Biochemist: A methionine in the last helix of the target lies against the binder's helices and makes a natural landmark for this site. The target is preprotein translocase subunit SecB from Methanimicrococcus.

Target sequence: MFKKCRLLNHSLRRLEYEYNPVAGAVNMQIKTGTNVKVPIGDLSKPCILEYMIEINSDDGSLNLKCISVFQFKVDGNSNDYDVEDLRKHVTENASPIAYKKMSDIVKTITGYSNSNPFNLPTYQMIMKGQNGTK

Starting minibinder: NYSDDDFFSGSKGGKKDESVLRMQFSAEGFNQALAVKTMIKIVKENDFTKEELAEMIEHAEEMLSDALPEEKEEIAALKEYIEIVRAKQ

In silico complex, binder last:
Amino acid sequence: MFKKCRLLNHSLRRLEYEYNPVAGAVNMQIKTGTNVKVPIGDLSKPCILEYMIEINSDDGSLNLKCISVFQFKVDGNSNDYDVEDLRKHVTENASPIAYKKMSDIVKTITGYSNSNPFNLPTYQMIMKGQNGTK
Amino acid sequence: NYSDDDFFSGSKGGKKDESVLRMQFSAEGFNQALAVKTMIKIVKENDFTKEELAEMIEHAEEMLSDALPEEKEEIAALKEYIEIVRAKQ
Repeated sequence: MFKKCRLLNHSLRRLEYEYNPVAGAVNMQIKTGTNVKVPIGDLSKPCILEYMIEINSDDGSLNLKCISVFQFKVDGNSNDYDVEDLRKHVTENASPIAYKKMSDIVKTITGYSNSNPFNLPTYQMIMKGQNGTK
Repeated sequence: NYSDDDFFSGSKGGKKDESVLRMQFSAEGFNQALAVKTMIKIVKENDFTKEELAEMIEHAEEMLSDALPEEKEEIAALKEYIEIVRAKQ
């Protein structure tokens, strides 16, 4: 039985940013991705979440890719757990925390380009707002 | 000892459980009026918890505080969005 995820560490691993402003409206894609590594048989060890955000406009005027590695402590009652259950728990419960941290990076970086920085939508808006396939 | 060590290593690209959202915005000055119109559509078409709706209002108020006064279209869209979110609470 797993309880909450507590953030232990955040390490920014990759940041690519290119901004060449153009007039008019552009279409853009916001892509997120997760990869999770969990301990086997020892819940006292941290879970590792690699989180990616990628923002690309169709015309190439804005390109941003940000990858961070997060460590989380997952509270629980037993070391006798299924690895896939723990991975799912981290994916569902740690990802919103990681997304918020990554959104703050995006806002900070784009704030160097414009007084009105780029504000990513909320985590739930990303997850529920998809208009296509996964 | 840890589970699988598959990562986003540049060459493979993000193939693990990706989420994709498409929006429009003005690339000059990051005017987000068009993106907010997409956010309005998403709020109208989906269900959210009370906590999620409250987060959306807080986020929209942050966007309002960041917007320049001359970004009238973005400001108006954000105000409309907030009213729609509040109506769902």

How do they fit together?

Structural biologist: That landmark is target Met125. Besides covering it, the binder pairs its strand, residues 19 to 25, with target residues 26 to 32, and lays its N-terminal segment across the target's sheet. All structures and binding effects here are predicted by a model, not measured in a laboratory.

Biochemist: The first round puts N1L and F30K into binder loops. What happens?

Structural biologist: Predicted affinity is about the same, so the start remains our baseline. Leu1 adds packing against target Ile40. Lys30 gives up the ring's contacts with target Tyr19, Leu62, Phe118 and their neighbours, a loss that surprisingly leaves no net penalty.

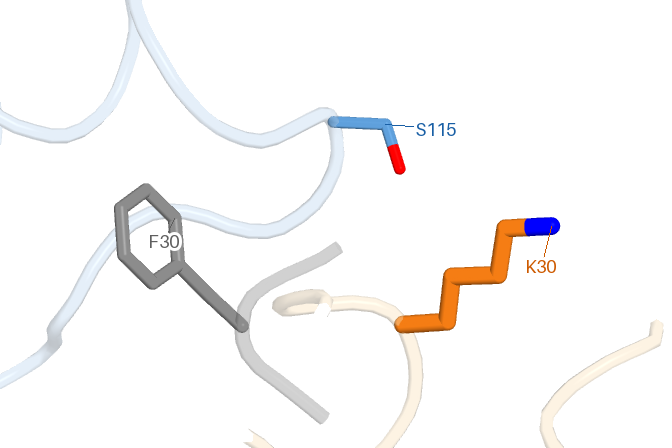
F30K near target Ser115, with the old side chain gray, the new one orange and the target blue. These views use one predicted model apiece and draw its polar contacts as dashes; the text follows the consensus of the predictions, so the two can differ.

Biochemist: What about R22M in the strand, with E28A in the following loop?

Structural biologist: The pair is expected neither to help nor to hurt. Position 22 trades a salt bridge to target Asp58 for packing against Met28 and Gln29, while Ala28 loses a backbone hydrogen bond to target Val22. Neither substitution is kept.

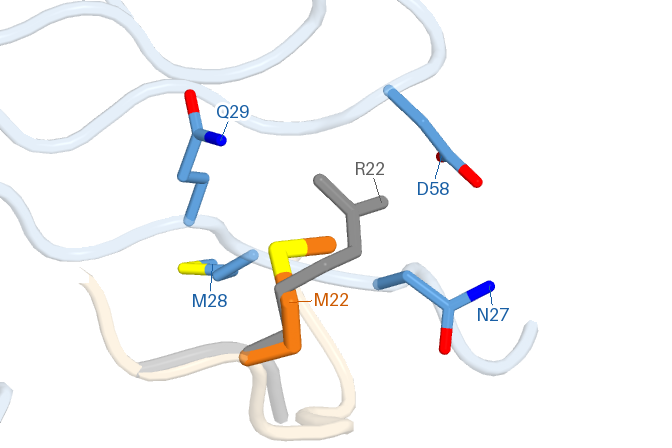
R22M with target Asn27, Met28, Gln29 and Asp58.

Biochemist: And D4E with F8R, in the first helix?

Structural biologist: The design is level by the score, and the baseline stays. Position 4 is peripheral either way. Arg8 only grazes the target surface that Phe8 covers, from Gly33 to Asn35 and across to Met52, suggesting the ring contributes little.

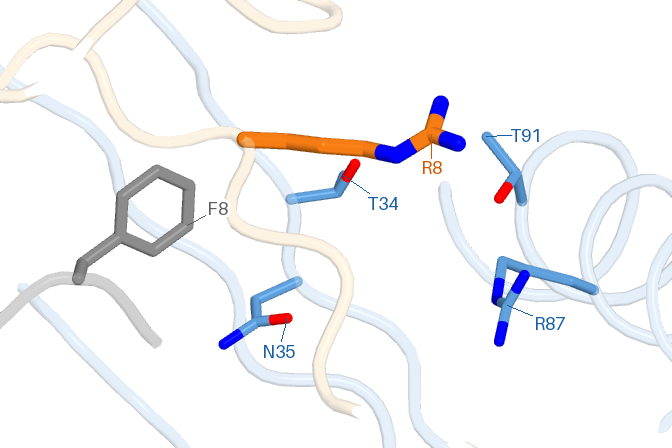
F8R with target Thr34, Asn35, Arg87 and Thr91.

Biochemist: How do S19T in the strand and I42V in the second helix fare?

Structural biologist: Predicted affinity hardly moves, so neither is adopted. Thr19 keeps the strand pairing and exchanges a hydrogen bond to target Gln130 for packing against it and Met127. Val42 still covers target Met125.

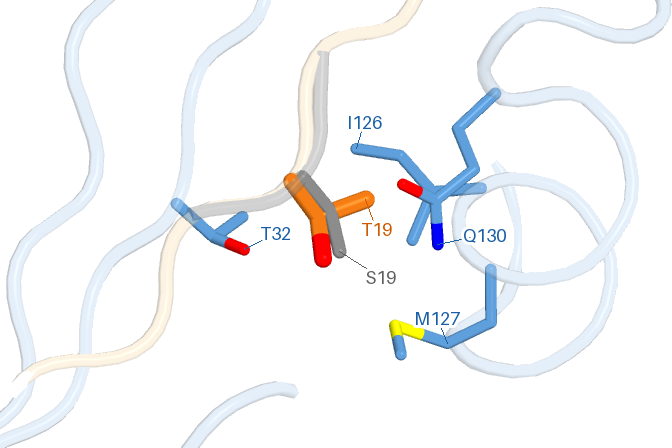
S19T with target Thr32, Ile126, Met127 and Gln130.

Biochemist: Suppose S19M comes with M56L, in the third helix?

Structural biologist: That is a better predicted binder and becomes the baseline. Met19 reaches across target Thr32, Tyr123, Ile126, Met127 and Gln130, plausibly burying nonpolar surface that serine is too short to cover. Leu56 keeps target Met125 and adds Thr122, so either substitution could be responsible.

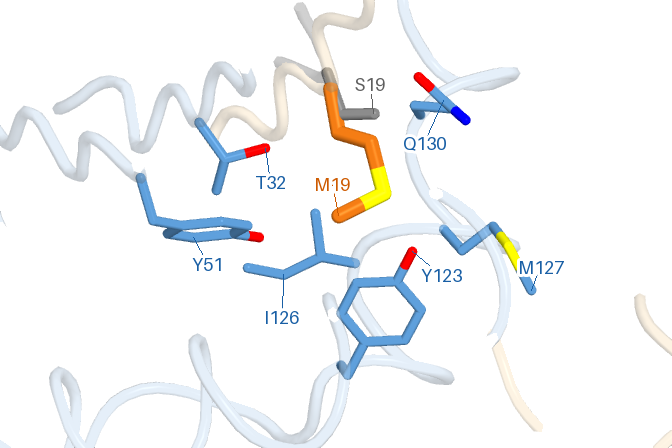
S19M with target Thr32, Tyr51, Tyr123, Ile126, Met127 and Gln130.

Biochemist: What of N46V in a loop and E52W in the third helix?

Structural biologist: Together they are expected to hurt. Val46 still touches target Lys128, but Trp52 cannot replace glutamate's salt bridge to that lysine, which may be the cost.

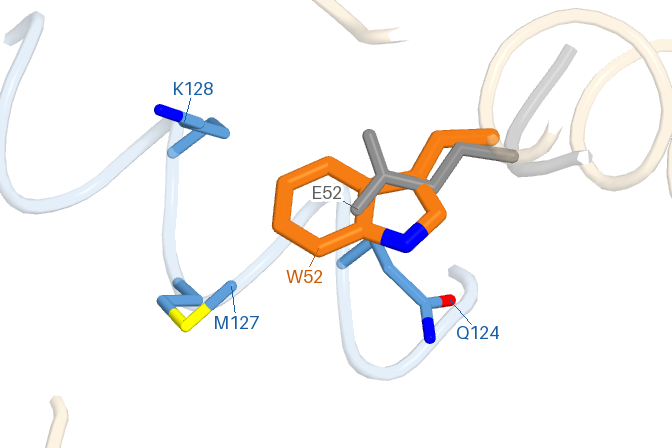
E52W with target Gln124, Met127 and Lys128.

Biochemist: And E55Y with E74R, in the third and fourth helices?

Structural biologist: Predicted affinity is far lower. The local contacts don't explain it: position 55 still meets target Thr122, and position 74 still hydrogen-bonds to target Asn116. Elsewhere, binder Lys16 loses its backbone pairing with target Thr34.

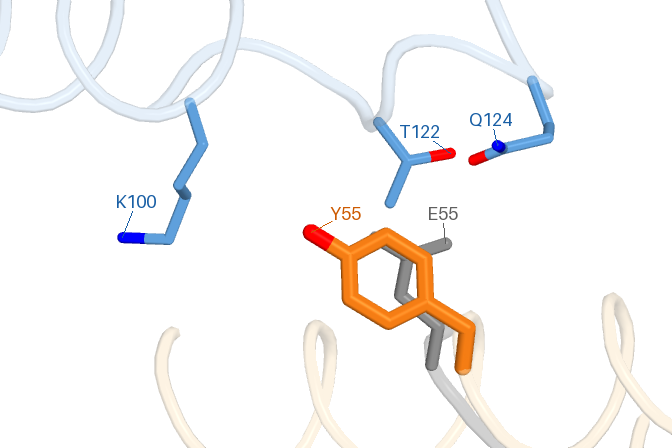
E55Y with target Lys100, Thr122 and Gln124.

Biochemist: What does F8S do alongside S26G, just past the strand?

Structural biologist: It makes an equivalent predicted binder, leaving the baseline in place. Ser8 has no lasting target contact, again suggesting that the ring is dispensable. Position 26 only brushes target Gly24 and Ala25, before and after.

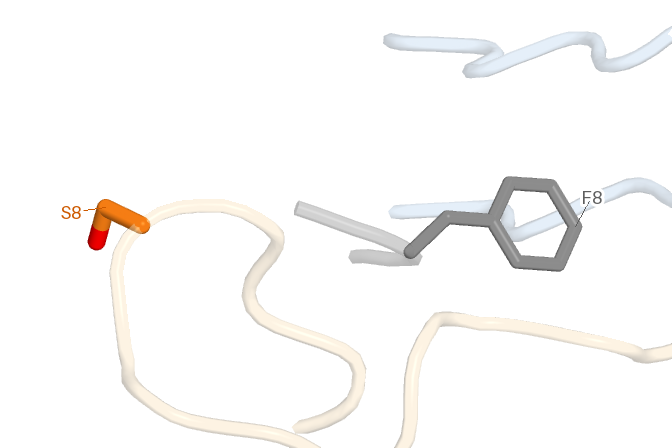
F8S, with no target residue close enough to be drawn.

Biochemist: How about Q24L in the strand and A27P in the loop beyond?

Structural biologist: Predicted affinity is higher, and both join the baseline. Leu24 loses a hydrogen bond to target Asn27 but still lies against it and Val26. Pro27 keeps the backbone bond to target Tyr19 and adds contact with Ser61. Proline may stiffen the loop in its bound shape, though neither substitution is tested alone.

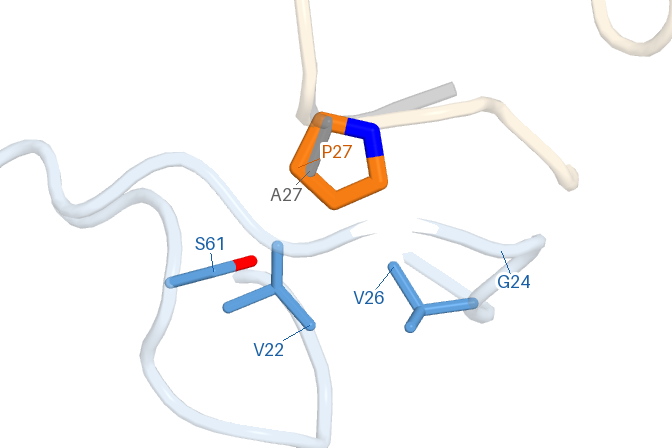
A27P with target Val22, Gly24, Val26 and Ser61.

Biochemist: And V20T in the strand, with E45D in the second helix?

Structural biologist: They are about even by the score and are not kept. Thr20 retains target Gln29, loses Lys31 and gains a backbone hydrogen bond to Gln130. Neither acid at position 45 steadily engages the target.

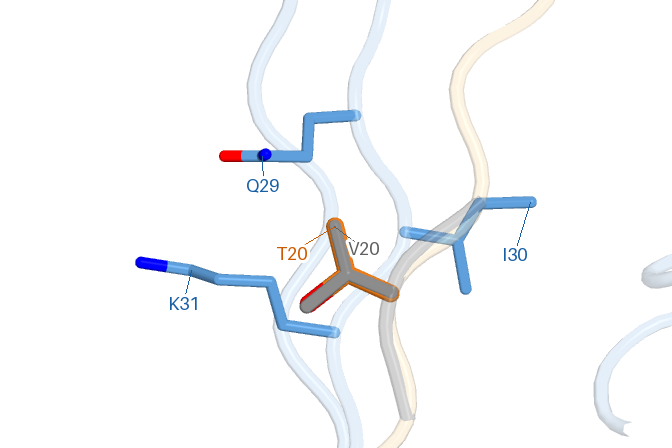
V20T with target Gln29, Ile30 and Lys31.

Biochemist: What comes of R22Y with E28K?

Structural biologist: The result is a poorer predicted binder. Tyr22 rests against target Asn27 without the Asp58 salt bridge, and Lys28 lets go of target Val22. Both bonds also vanish in the neutral R22M and E28A round, so the incoming ring or positive charge may be the trouble.

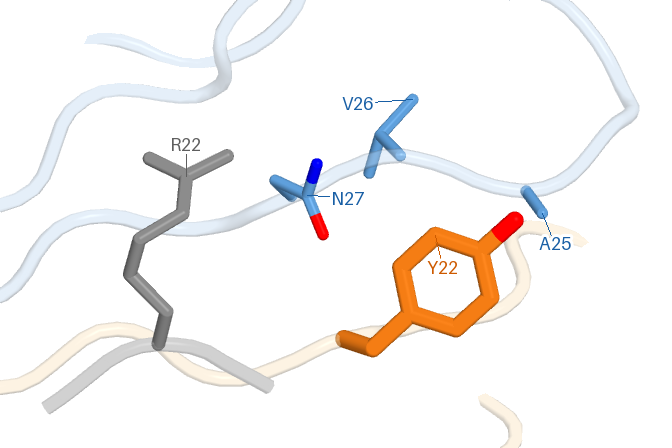
R22Y with target Ala25, Val26 and Asn27.

Biochemist: Take Q32Y in the second helix, together with L56W.

Structural biologist: That design is far inferior by the score. Tyr32 adds a hydrogen bond to the backbone of target Pro117, and Trp56 adds contact with target Gln124, but the pose shifts. Perhaps the larger rings cannot fit without displacing the binder.

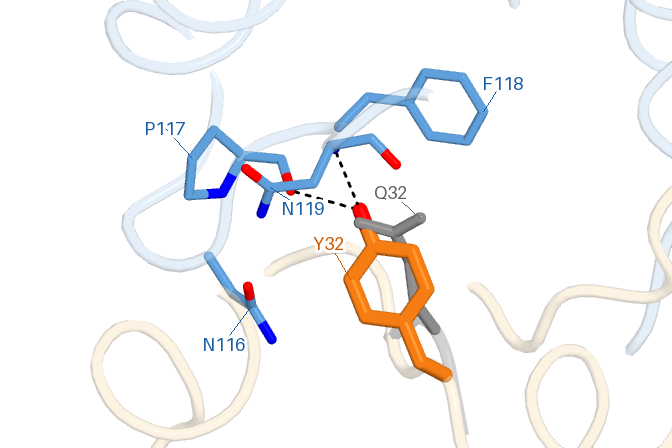
Q32Y with target Asn116, Pro117, Phe118 and Asn119.

Biochemist: What about K16Q, in the loop before the strand, with I42N?

Structural biologist: Predicted affinity is lower. Gln16 loses the backbone bonds to target Thr34, which pairs with binder Lys15 instead. Asn42 keeps target Met125 but loses Lys128 and Gly129. Since valine is tolerated there, position 42 may prefer a nonpolar side chain.

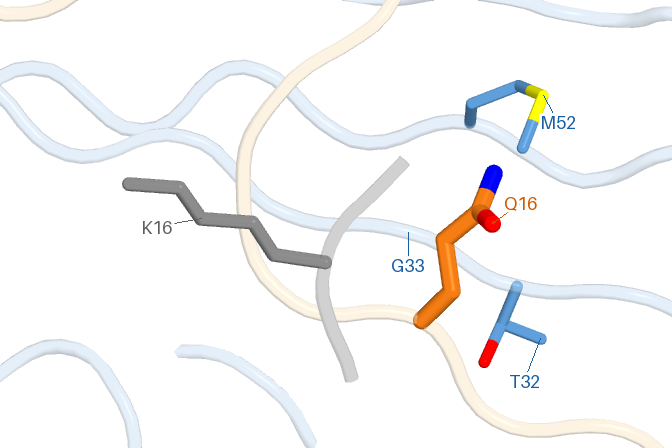
K16Q with target Thr32, Gly33 and Met52.

Biochemist: And L21P with L24I, both in the strand?

Structural biologist: These are expected to hurt greatly. Leu21 pairs with target Ile30 and lies against Ile126 and Gly129; Pro21 does neither. Proline lacks a backbone amide hydrogen, so it probably disrupts the shared sheet. Ile24 also loses its packing against target Val26 and Asn27, and the binder moves.

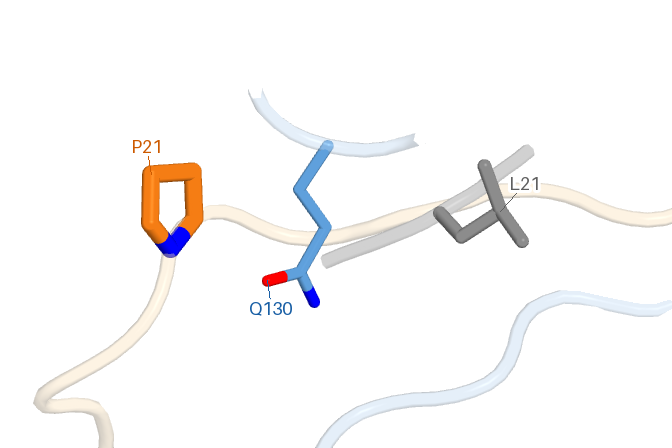
L21P with target Gln130.

Biochemist: How does D4V do with L68V, in the loop after the third helix?

Structural biologist: It is inferior by the score. Position 4 has little contact to lose, while the shorter Val68 only skims target Ser115, where leucine fits snugly. The pose changes and binder Tyr2 loses packing against target Lys37, Val38 and Pro39, so the damage may be indirect.

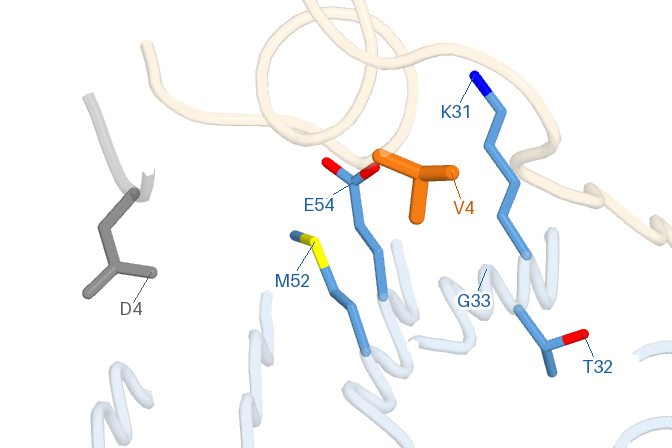
D4V with target Lys31, Thr32, Gly33, Met52 and Glu54.

Biochemist: What follows from E18H, just before the strand, and F30M?

Structural biologist: They make a poorer predicted binder. His18 forfeits the salt bridge to target Lys31. Met30 keeps target Leu62 and Phe118 but loses Tyr19, Thr110 and others. Given the neutral round containing F30K, losing the ring is not a sufficient explanation.

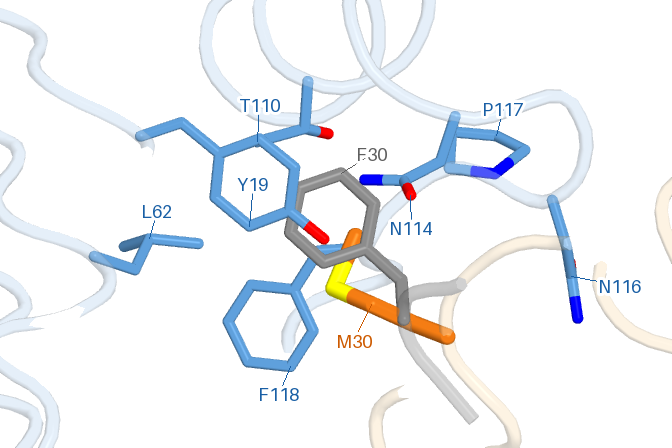
F30M with target Tyr19, Leu62, Thr110, Pro117 and Phe118.

Biochemist: And if F30M comes with E28R?

Structural biologist: Predicted affinity is lower than the baseline's here too. Met30 again covers less than phenylalanine, position 28 switches its backbone bond from target Val22 to Ser115, and the pose shifts. As with E28K, positive charge may contribute.

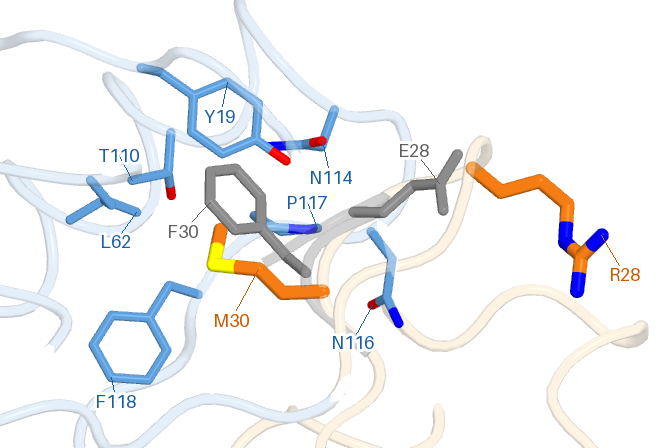
F30M and E28R with target Tyr19, Leu62, Thr110, Asn116 and Phe118.

Biochemist: Which design is best overall?

Structural biologist: The one carrying S19M, Q24L, A27P and M56L. It is a far better predicted binder than the start, with a confidently modelled interface.

Final sequence: NYSDDDFFSGSKGGKKDEMVLRMLFSPEGFNQALAVKTMIKIVKENDFTKEELAELIEHAEEMLSDALPEEKEEIAALKEYIEIVRAKQ

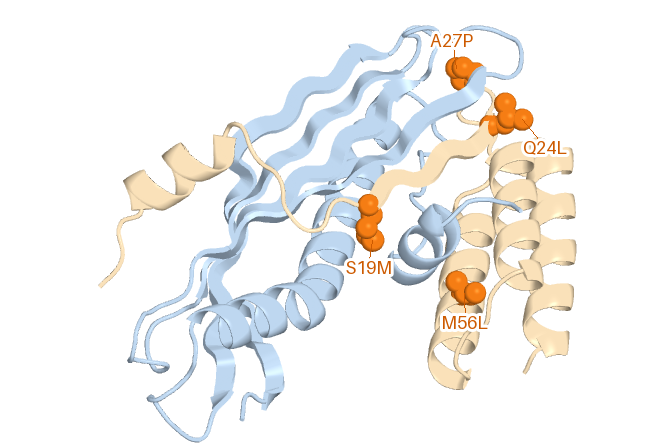
The final complex, with the target pale blue, the binder pale orange and side chains that differ from the start as orange spheres.

Biochemist: So what does this target want from a binder?

Structural biologist: The predictions favor an unbroken strand paired with target residues 26 to 32, carrying a long nonpolar side chain at binder position 19, leucines at 21 and 24, and proline just beyond at 27. They favor medium-sized nonpolar residues at binder positions 42 and 56 over target Met125, and acids at binder positions 18 and 52 facing target Lys31 and Lys128. Binder Phe25 and Phe30 cover the patch around target Leu62 and Phe118, although the first is untested and the evidence on the second is mixed. Binder position 8 is permissive.

Because substitutions come in pairs, each individual preference is an inference. On that footing, the predictions argue against proline within the strand, large rings at binder positions 32 and 56 together, a polar residue at 42, positive charge at 28, and the combination of E55Y with E74R.